User: How does this starting antibody Fv sit on its target, a HEAT repeat domain-containing protein from a Clostridiaceae bacterium?

Target: MFAVTVQKVEKWAQKKKINKLISKGLSSDNKEVRIAAISALGKCGDESAMHQLIGLLRDPDADIRCAVVEALGTMANPRSLEFVKQAMNNESDEKVREKAKWAVNQIREKIAKIEKE

Starting design: VH: EVQLQESGPSLVKPSQTLSLTCSVTGDSVTSQAWSWIRKFPGNKLEYMGYIRRSGGTYYHPSLKSRISITRDTSKNQHYLQLSSVTTEDTATYYCANRALNYWGEGTLVTVSA VL: DIVLTQSPATLSVTPGDSVSLSCRASQSVYGFLHWYQQKSHESPRLLIKYVDERLSGIPSRFSGSGSGTDFTLSINSVETEDFGMYFCQQRFSDPQTFGGGTKLEIK

A model of the two together, with the target as the first chain:
């Protein structure tokens, strides 16, 4: 079985292969591949991607949690607000907590924009 | 500061069309979305619908066949029309922005023969 | 439709008491839960948006909490101007719906 590479993840992101990002990228044993898949899912804006990222908010690795809150902040889907706020409030790692605060603000700004439309 | 004021008849007969005006001051009627809400006797609130900045609308499904929300940019007003009213439409009617942080004073409309 | 059940229906208190008002949703509303105050002969006033975000000008004795389906409005040391109706509202799913309200009254 060939190892998944960051280059494969980037190609899947370009072609919007969300199922492969989830099934092969997020499940990788390679942390750099996992982070690349998390970032790609944040940019795609898909609802299924949001649910997968929410499930990773409690990952034991602080680098993964940081990537996840950043991806959710980039996506800025209003339905993720509750979960990112909870992650921010429960987070022990200072860097992750600061990124989660940024993500909450990004989502709040998106909600405010939608409410004016 | 945004201010909203409802106006229109306080008494409407069954089967008629209820027509209300919301006058907007301190903001343009096209700068955000605007809502109508009503409060029935007994303190039950119902969100009726809104008109978007684009002019598109959303209506509560139970009212969809009878409701119209429109606006006039030259008068800076938006409007509620509710057709075929019954006594069950007796309520205090409020206009508000979509975020519901600005409300009009409300106007009681009684539907009675 | 998402049903919001508020309890108690009436809460009789003395100024200075601290109270909690409950709002329970029939399904998850993902934090799209807001609180309004309405005093006699006044329009509703938005107090708290998105569970816990107090609007500017709302006294700090008002706070919100909760998640999923269970939400609480807390008033720490009730003041005489606080008596009136309190409504929760969900804006997660159309149609947007309000709870039946809690009346906060003096006793």
């Amino acid at each position: 079985m060939f190892a998944v590479t960051v280059q494969k993840v980037e190609k899947w992101a370009q072609k919007k292969k969300i199922n492969k990002l989830i099934s092969k990228g997020l499940s990788s044993d390679n942390k750099e591949v996992r982070i690349a898949a998390i970032s790609a899912l944040g940019k795609c804006g898909d609802e299924s991607a949001m649910h997968q990222l929410i499930g990773l908010l409690r990952d034991p690795d602080a680098d993964i949690r940081c990537a996840v809150v950043e991806a959710l902040g980039t996506m800025a889907n209003p339905r993720s607000l509750e979960f990112v706020k909870q992650a921010m409030n429960n987070e022990s790692d200072e860097k992750v907590r600061e990124k989660a605060k940024w993500a909450v603000n990004q989502i709040r700004e998106k909600i405010a924009k939608i409410e004016k439309e | 500061e945004v201010q909203l004021q409802e106006s229109g008849p306080s008494l409407v007969k069954p089967s008629q069309t209820l027509s209300l005006t919301c006058s907007v001051t301190g903001d343009s009627v096209t700068s955000q979305a605007w809502s109508w809400i009503r409060k029935f006797p007994g303190n039950k609130l119902e969100y009726m619908g809104y008109i978007r900045r684009s002019g598109g609308t959303y209506y509560h499904p139970s009212l969809k066949s009878r409701i119209s929300i429109t606006r006039d940019t030259s008068k800076n007003q938006h409007y509620l029309q509710l057709s075929s009213v019954t006594t069950e439409d007796t309520a205090t009617y409020y206009c508000a922005n979509r975020a519901l942080n600005y409300w009009g004073e409300g106007t009681l409309v009684t539907v009675s023969a | 439709d998402i049903v919001l059940t508020q309890s108690p229906a009436t809460l009789s208190v003395t100024p200075g008491d601290s109270v909690s008002l409950s709002c329970r949703a029939s399904q998850s509303v993902y934090g799209f839960l807001h609180w309004y105050q309405q005093k006699s002969h006044e329009s509703p006033r938005l107090l708290i948006k998105y569970v816990d975000e107090r609007l500017s000008g709302i006294p700090s004795r008002f706070s919100g909490s909760g998640s999923g389906t269970d939400f609480t409005l807390s008033i720490n040391s009730v003041e005489t101007e606080d008596f009136g109706m309190y409504f929760c509202q969900q804006r997660f799913s159309d149609p947007q719906t309000f709870g039946g309200g809690t009346k906060l009254e003096i006793k």

Reply: The light chain lies across the target's helices. Light Y30 rests on target F83, light F32 on P78 and R79, light F92 on R79, and light Y50 on L81 and I111. Salt bridges join light D52 and E53 to target K85, light E53 to R108, and light R91 to E115. Heavy Q32 and R53 meet the target's C-terminal end.

Every structure and outcome here is computed, and none of these binders has been made or measured. Numbering is sequential along each chain rather than by an antibody scheme. A mutant replaces the parent sequence only if its predicted binding is better.

User: Heavy R52 grazes target E117, and light F32 covers P78 and R79. Judge the mutant with heavy R52G and light F32L: does binding drop?

Reply: Yes, predicted binding drops. Heavy G52 still grazes E117, light L32 only brushes P78 and I111, and light Y30 gains contact with R79. Glycine may loosen CDR-H2, though the effects of the substitutions are not separated.

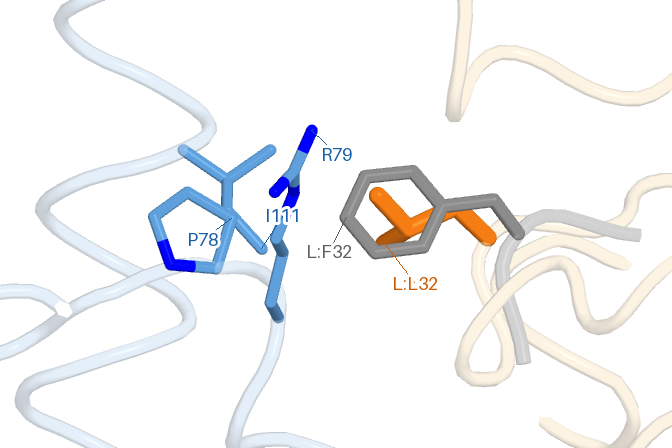
Light F32L, with the old side chain gray, the new one orange, and target P78, R79 and I111 blue. Throughout, dashed lines are the polar contacts of just the one model drawn; a bond that most other predictions lack is treated as absent in the text.

User: In CDR-L1, light Y30 leans on target F83, and light F32 on P78 and R79. Do light Y30H and F32V weaken the interaction?

Reply: Yes, the modelled interaction weakens greatly, and no reliable binding arrangement emerges. Shrinking both aromatic residues may remove too much packing surface.

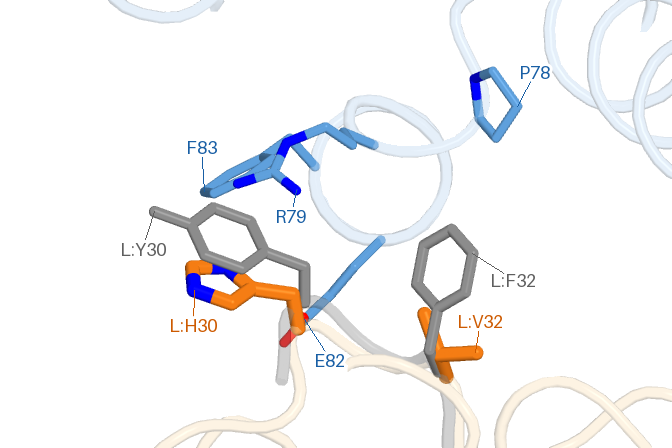
Light Y30H and F32V beside target P78, R79, E82 and F83.

User: Light Y30 touches target F83, and light D52 pairs with K85. If the parent sequence acquires light Y30S and D52T, which way would binding move?

Reply: Sharply downward, most likely. The mutant's placement is uncertain, but serine lacks the ring and threonine the charge, so packing and charge pairing plausibly suffer together.

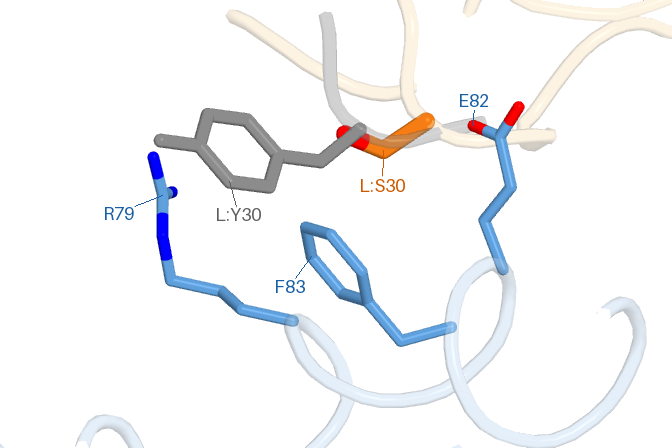
Light Y30S near target R79, E82 and F83.

User: Light F32 contacts target P78 and R79. Light Y50, in CDR-L2, sits against L81 and I111 and hydrogen-bonds to E115. Judge light F32Y with Y50F: does binding drop?

Reply: Yes, it is predicted to drop steeply. Light Y32 touches P78 and hydrogen-bonds to its backbone but leaves R79. Light F50 keeps the packing and loses the E115 bond. Adding one hydroxyl, removing the other, or both could be responsible.

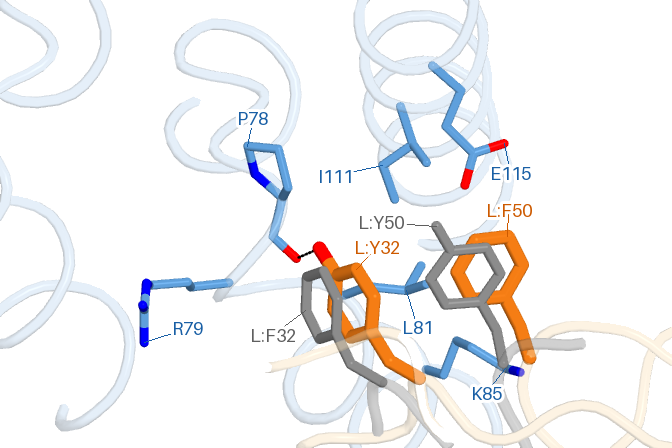
Light Y50F and F32Y among target P78, R79, L81, K85, I111 and E115.

User: Heavy A33 skims target K116 and E117, while light Y50 covers L81 and I111. Do heavy A33N and light Y50K weaken the interaction?

Reply: Yes, severely in the prediction, which yields no dependable complex. Lysine probably suits that nonpolar patch poorly, and asparagine may crowd the target's tail.

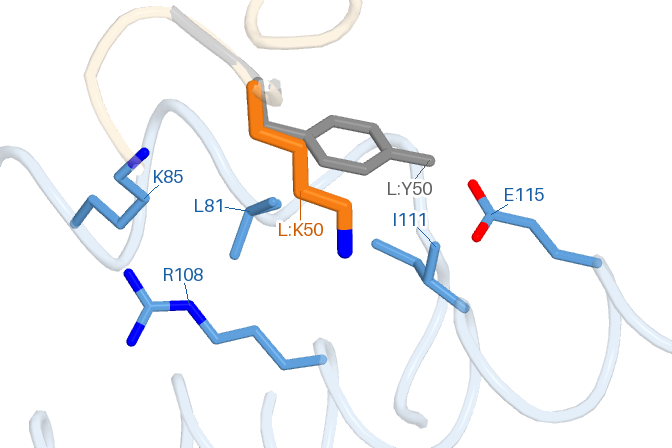
Light Y50K, laid onto the earlier design's pose, with target L81, K85, R108, I111 and E115.

User: Heavy R53, in CDR-H2, lies along target K116 and E117, and light Y50 meets L81, I111 and E115. With heavy R53A and light Y50R, where would binding go?

Reply: Downward, by the prediction. Heavy A53 hardly reaches the tail. Light R50 keeps I111, loses L81 and forms a salt bridge with E115, while light R91 loses its own. The arginines may compete for that carboxylate.

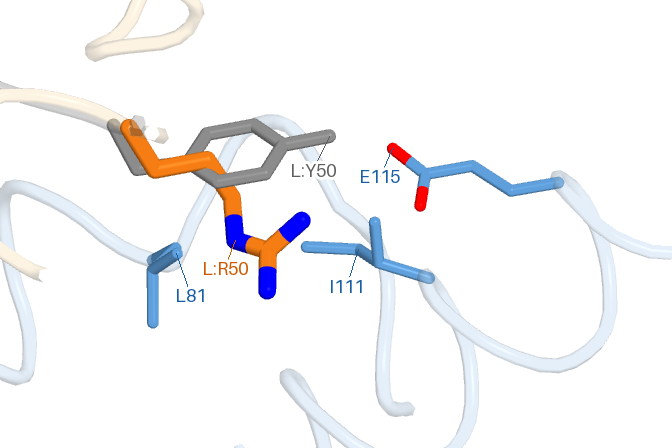
Light Y50R with target L81, I111 and E115.

User: Heavy G56, in CDR-H2, has no lasting target contact, and light F32 rests on P78 and R79. Judge heavy G56S with light F32L: does binding drop?

Reply: No, predicted binding climbs, and both substitutions enter the parent sequence. Heavy S56 stays off the target, and light L32 brushes P78, L81 and I111. Heavy R98 gains a hydrogen bond to the I114 backbone, while light Y50 loses its bond to E115. Since light F32L also appears in the poorer mutant with heavy R52G, the heavy substitution seems to matter. Serine might steady the loop, but the contacts do not settle this.

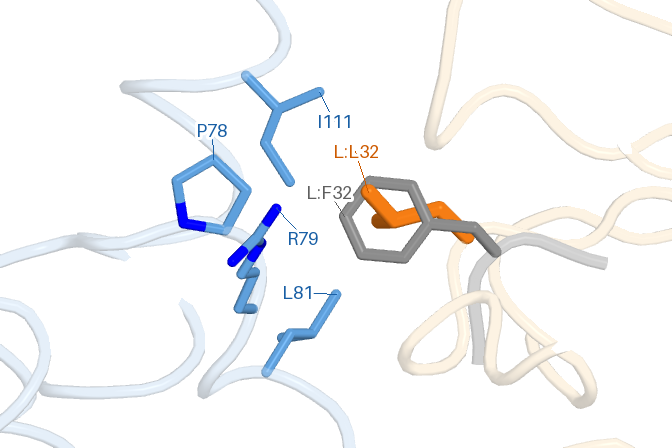
Light F32L beside target P78, R79, L81 and I111.

User: Heavy R53 contacts target K116 and E117, and light F92, in CDR-L3, contacts R79. Do heavy R53E and light F92L weaken the interaction?

Reply: No, the computed interaction is essentially unaffected, and the parent sequence stays. Heavy E53 still touches E117 but loses K116 and a backbone hydrogen bond to E117. Light L92 remains against R79, suggesting that a ring is dispensable there.

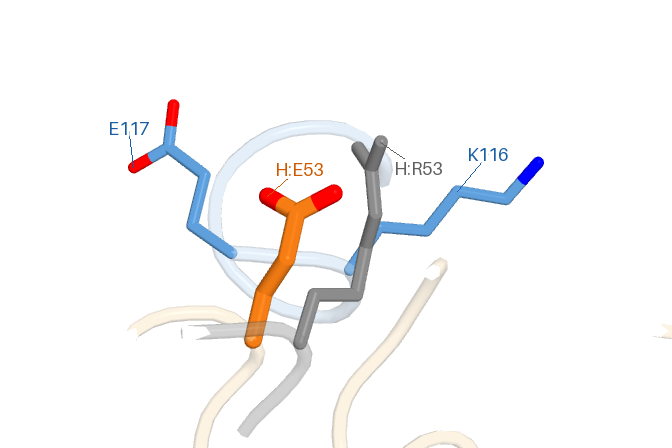
Heavy R53E with target K116 and E117.

User: Heavy A99, in CDR-H3, just reaches target E115, and light Y50 covers L81 and I111. Suppose the parent sequence gains heavy A99Y and light Y50H: which way does binding move?

Reply: Far downward, most likely, with no trustworthy placement. Tyrosine may be too bulky at heavy 99, and the smaller, more polar histidine may cover the nonpolar patch badly.

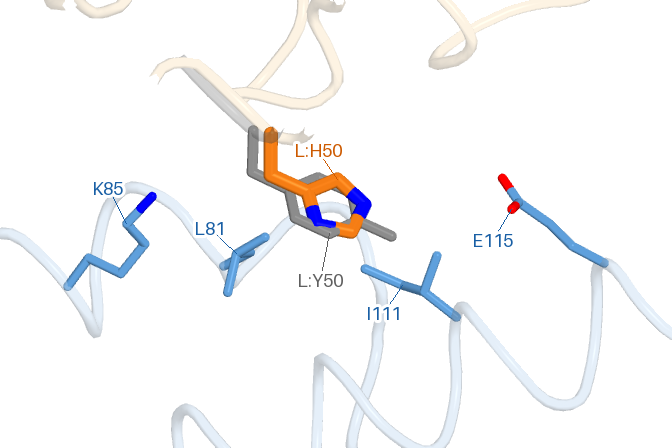
Light Y50H near target L81, K85, I111 and E115.

User: Light L32 brushes target P78, L81 and I111, and light D52 pairs with K85. Judge light L32F with D52L: does binding drop?

Reply: Yes, predicted binding falls heavily, and the pose is unresolved. Phenylalanine is accommodated in the starting design, so suspicion falls more on light D52L, which removes a countercharge for K85.

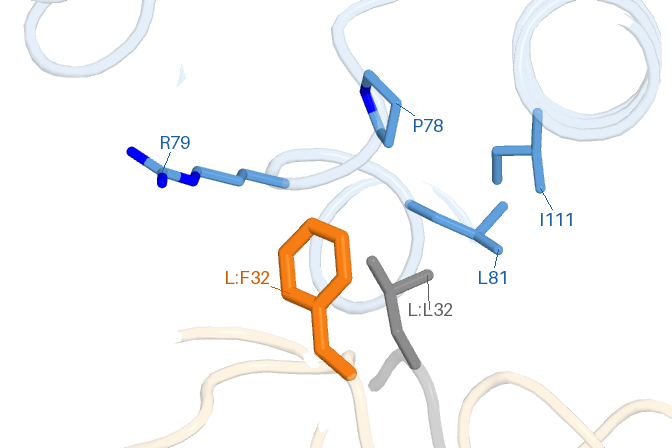
Light L32F with target P78, R79, L81 and I111.

User: Heavy Q32, in CDR-H1, now only grazes target K116, and light R91, in CDR-L3, forms a salt bridge with E115. Do heavy Q32V and light R91Y weaken the interaction?

Reply: Yes, it is predicted to weaken greatly. Heavy V32 settles against K116, and light Y91 against I111 and E115. The added packing apparently cannot replace the charge pair.

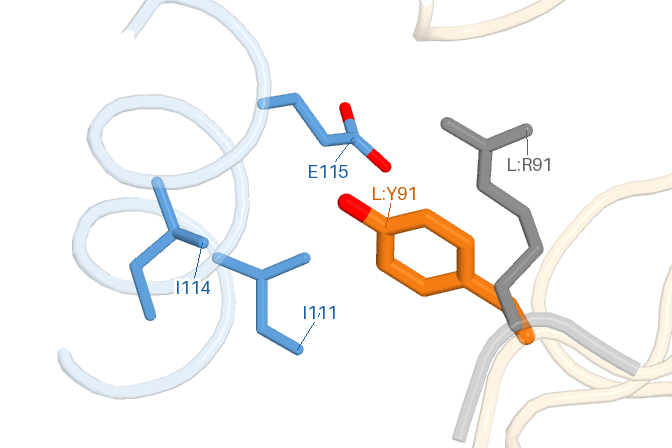
Light R91Y beside target I111, I114 and E115.

User: Heavy R98, in CDR-H3, bonds to the target's I114 backbone and touches E115. Light Y30 lies on R79 and F83. Where would heavy R98Q and light Y30F send binding?

Reply: Steeply downward, in the prediction. Heavy Q98 keeps E115 but loses the I114 bond, while light F30 retains its packing. That points toward the loss of arginine's reach and charge, though the missing tyrosine hydroxyl may contribute.

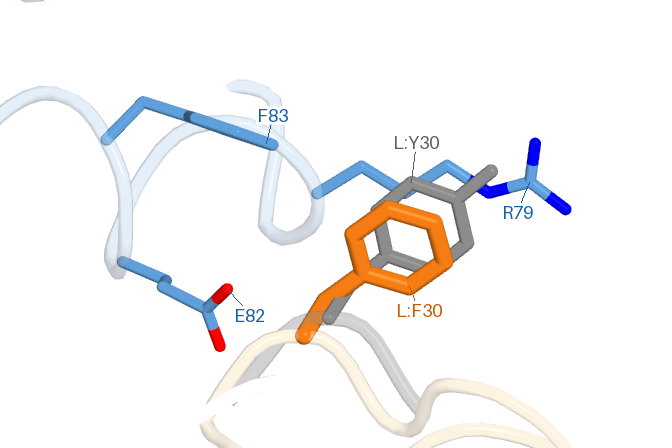
Light Y30F with target R79, E82 and F83.

User: Light D52 pairs with target K85, and light F92 leans on R79. Judge light D52A with F92M: does binding drop?

Reply: Yes, computed binding drops. Light A52 makes no stable contact, and light M92 only skims R79. Every mutant so far that replaces light D52 fares worse, suggesting that its charge matters, although each carries another substitution.

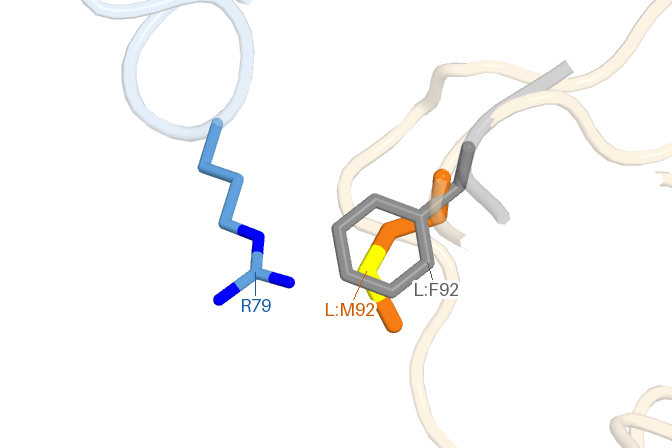
Light F92M beside target R79.

User: Heavy R53 runs along target K116 and E117, and light F92 meets R79. Do heavy R53Q and light F92W weaken the interaction?

Reply: Yes, the modelled interaction weakens. Yet heavy Q53 preserves the tail contacts, including the backbone bond, and light W92 still meets R79. The contacts leave this decline unexplained.

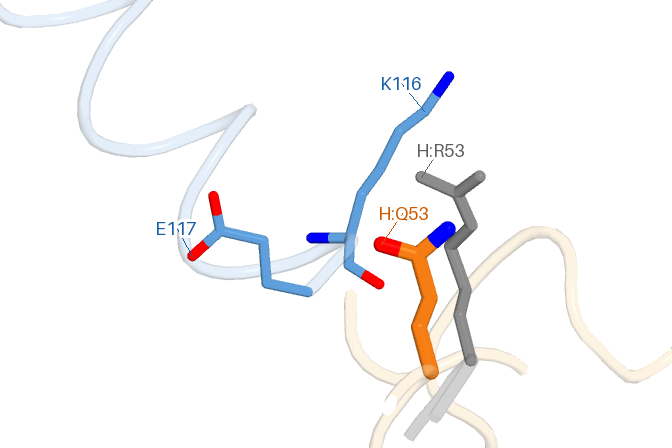
Heavy R53Q with target K116 and E117.

User: Light E53, in CDR-L2, forms salt bridges with target K85 and R108, while light S93, in CDR-L3, has no regular partner. If the parent sequence acquires light E53L and S93E, which way would binding move?

Reply: Upward, most likely, and both are carried forward. Light L53 lies against R108, which gains a salt bridge from light D52. Light E93 makes no steady contact. Leucine may suit the arginine's aliphatic stem, and glutamate may add longer-range attraction to basic target residues, but neither can be credited alone.

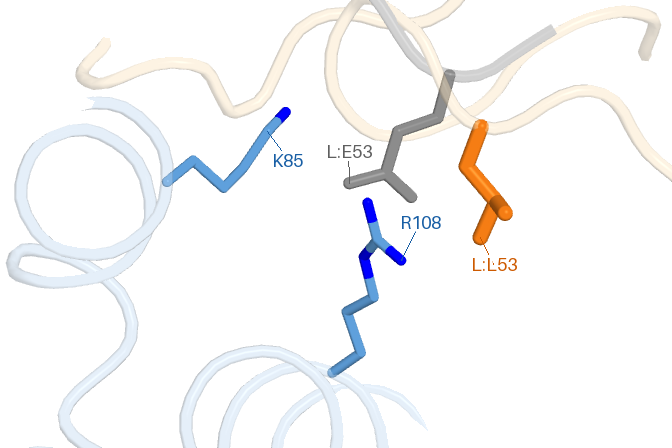
Light E53L beside target K85 and R108.

User: Heavy T30, in CDR-H1, makes no consistent target contact, and light R91 pairs with E115. Judge heavy T30S with light R91Q: does binding drop?

Reply: Yes, it is expected to drop. Heavy S30 stays clear of the target, and light Q91 hydrogen-bonds to E115. A neutral amide probably holds that carboxylate less well than arginine does.

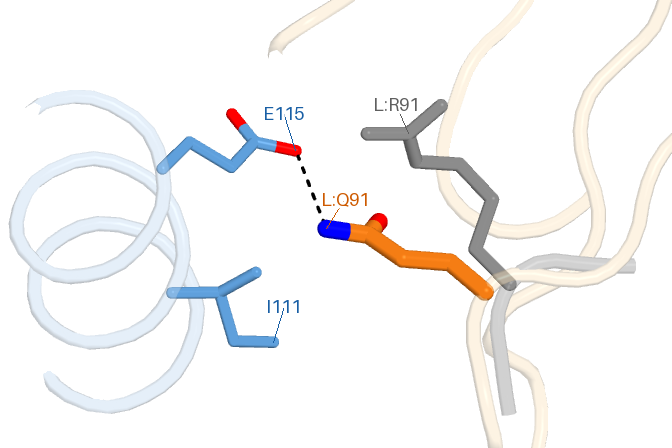
Light R91Q with target I111 and E115.

User: In CDR-L3, light F92 rests on target R79, and light Q96 has no lasting contact. Do light F92D and Q96L weaken the interaction?

Reply: No, the predicted interaction tightens, and both join the parent sequence. Light D92 forms a salt bridge with R79, as light E93 now does too, and light L32 settles onto P78. Charge pairing around R79 is the likeliest reason, though light L96, still off the target, could help indirectly.

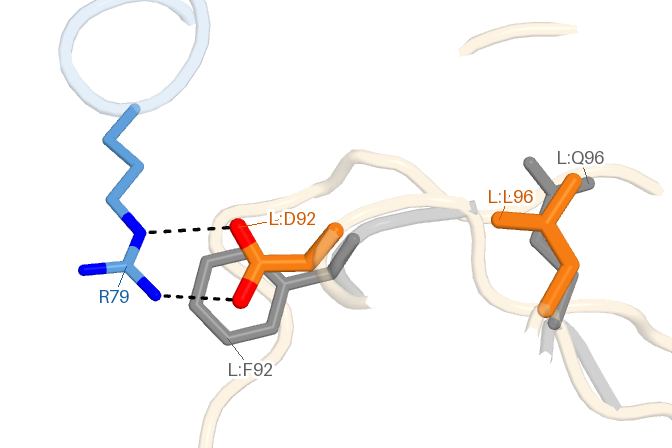
Light F92D and Q96L with target R79.

User: Heavy R53 holds target K116 and E117, and light R91 pairs with E115. With heavy R53F and light R91Y added, which direction would binding take?

Reply: Far downward, by the prediction. Heavy F53 scarcely meets the tail and loses the backbone bond. Light Y91 touches E115, whose salt bridge passes to light K49, apparently without making up for the losses. Both mutants containing light R91Y do badly, consistent with a preference for arginine there.

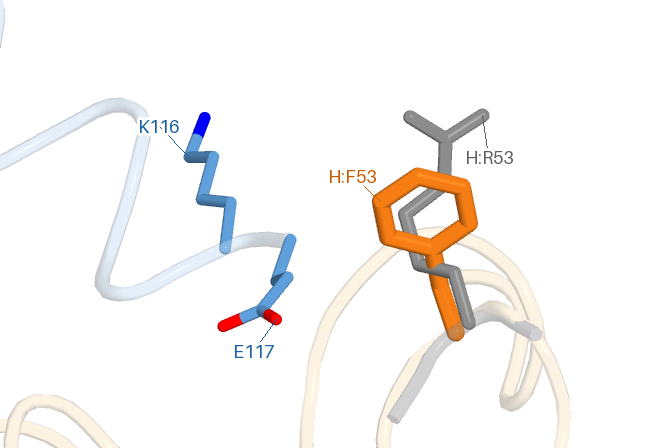
Heavy R53F beside target K116 and E117.

User: Which design is best overall?

Reply: The one carrying heavy G56S and light F32L, E53L, F92D, S93E and Q96L. It is predicted to bind far better than the starting design, with a confidently modelled interface.

Final design: VH: EVQLQESGPSLVKPSQTLSLTCSVTGDSVTSQAWSWIRKFPGNKLEYMGYIRRSGSTYYHPSLKSRISITRDTSKNQHYLQLSSVTTEDTATYYCANRALNYWGEGTLVTVSA VL: DIVLTQSPATLSVTPGDSVSLSCRASQSVYGLLHWYQQKSHESPRLLIKYVDLRLSGIPSRFSGSGSGTDFTLSINSVETEDFGMYFCQQRDEDPLTFGGGTKLEIK

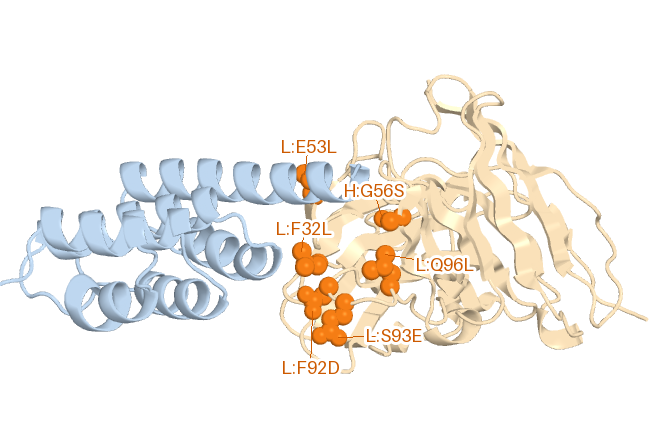
The whole final complex, with the target pale blue, the binder pale orange, and side chains that differ from the start as orange spheres.

User: What does this target want from a binder?

Reply: The predictions favor matched charges around a nonpolar patch. That means acids at light 92 and 93 for target R79, aspartate at light 52 for K85, and arginine at light 91 for E115. For packing, they favor tyrosine at light 50 over target L81 and I111, and tyrosine at light 30 against R79 and F83. Leucine serves at light 32 by P78 and at light 53 by R108, so not every salt bridge needs keeping.

Backbone hydrogen bonds complete the modelled interface. Light G31 and G68 bond to target E82, heavy A33 to K116 and heavy R53 to E117, while the side chain of heavy R98 reaches the I114 backbone.

The predictions disfavor mutants that neutralize light D52, light R91 or heavy R98, replace light Y30 or Y50, enlarge heavy A33 or A99, or put glycine at heavy 52. Because every mutant pairs substitutions, these preferences for single positions remain inferences.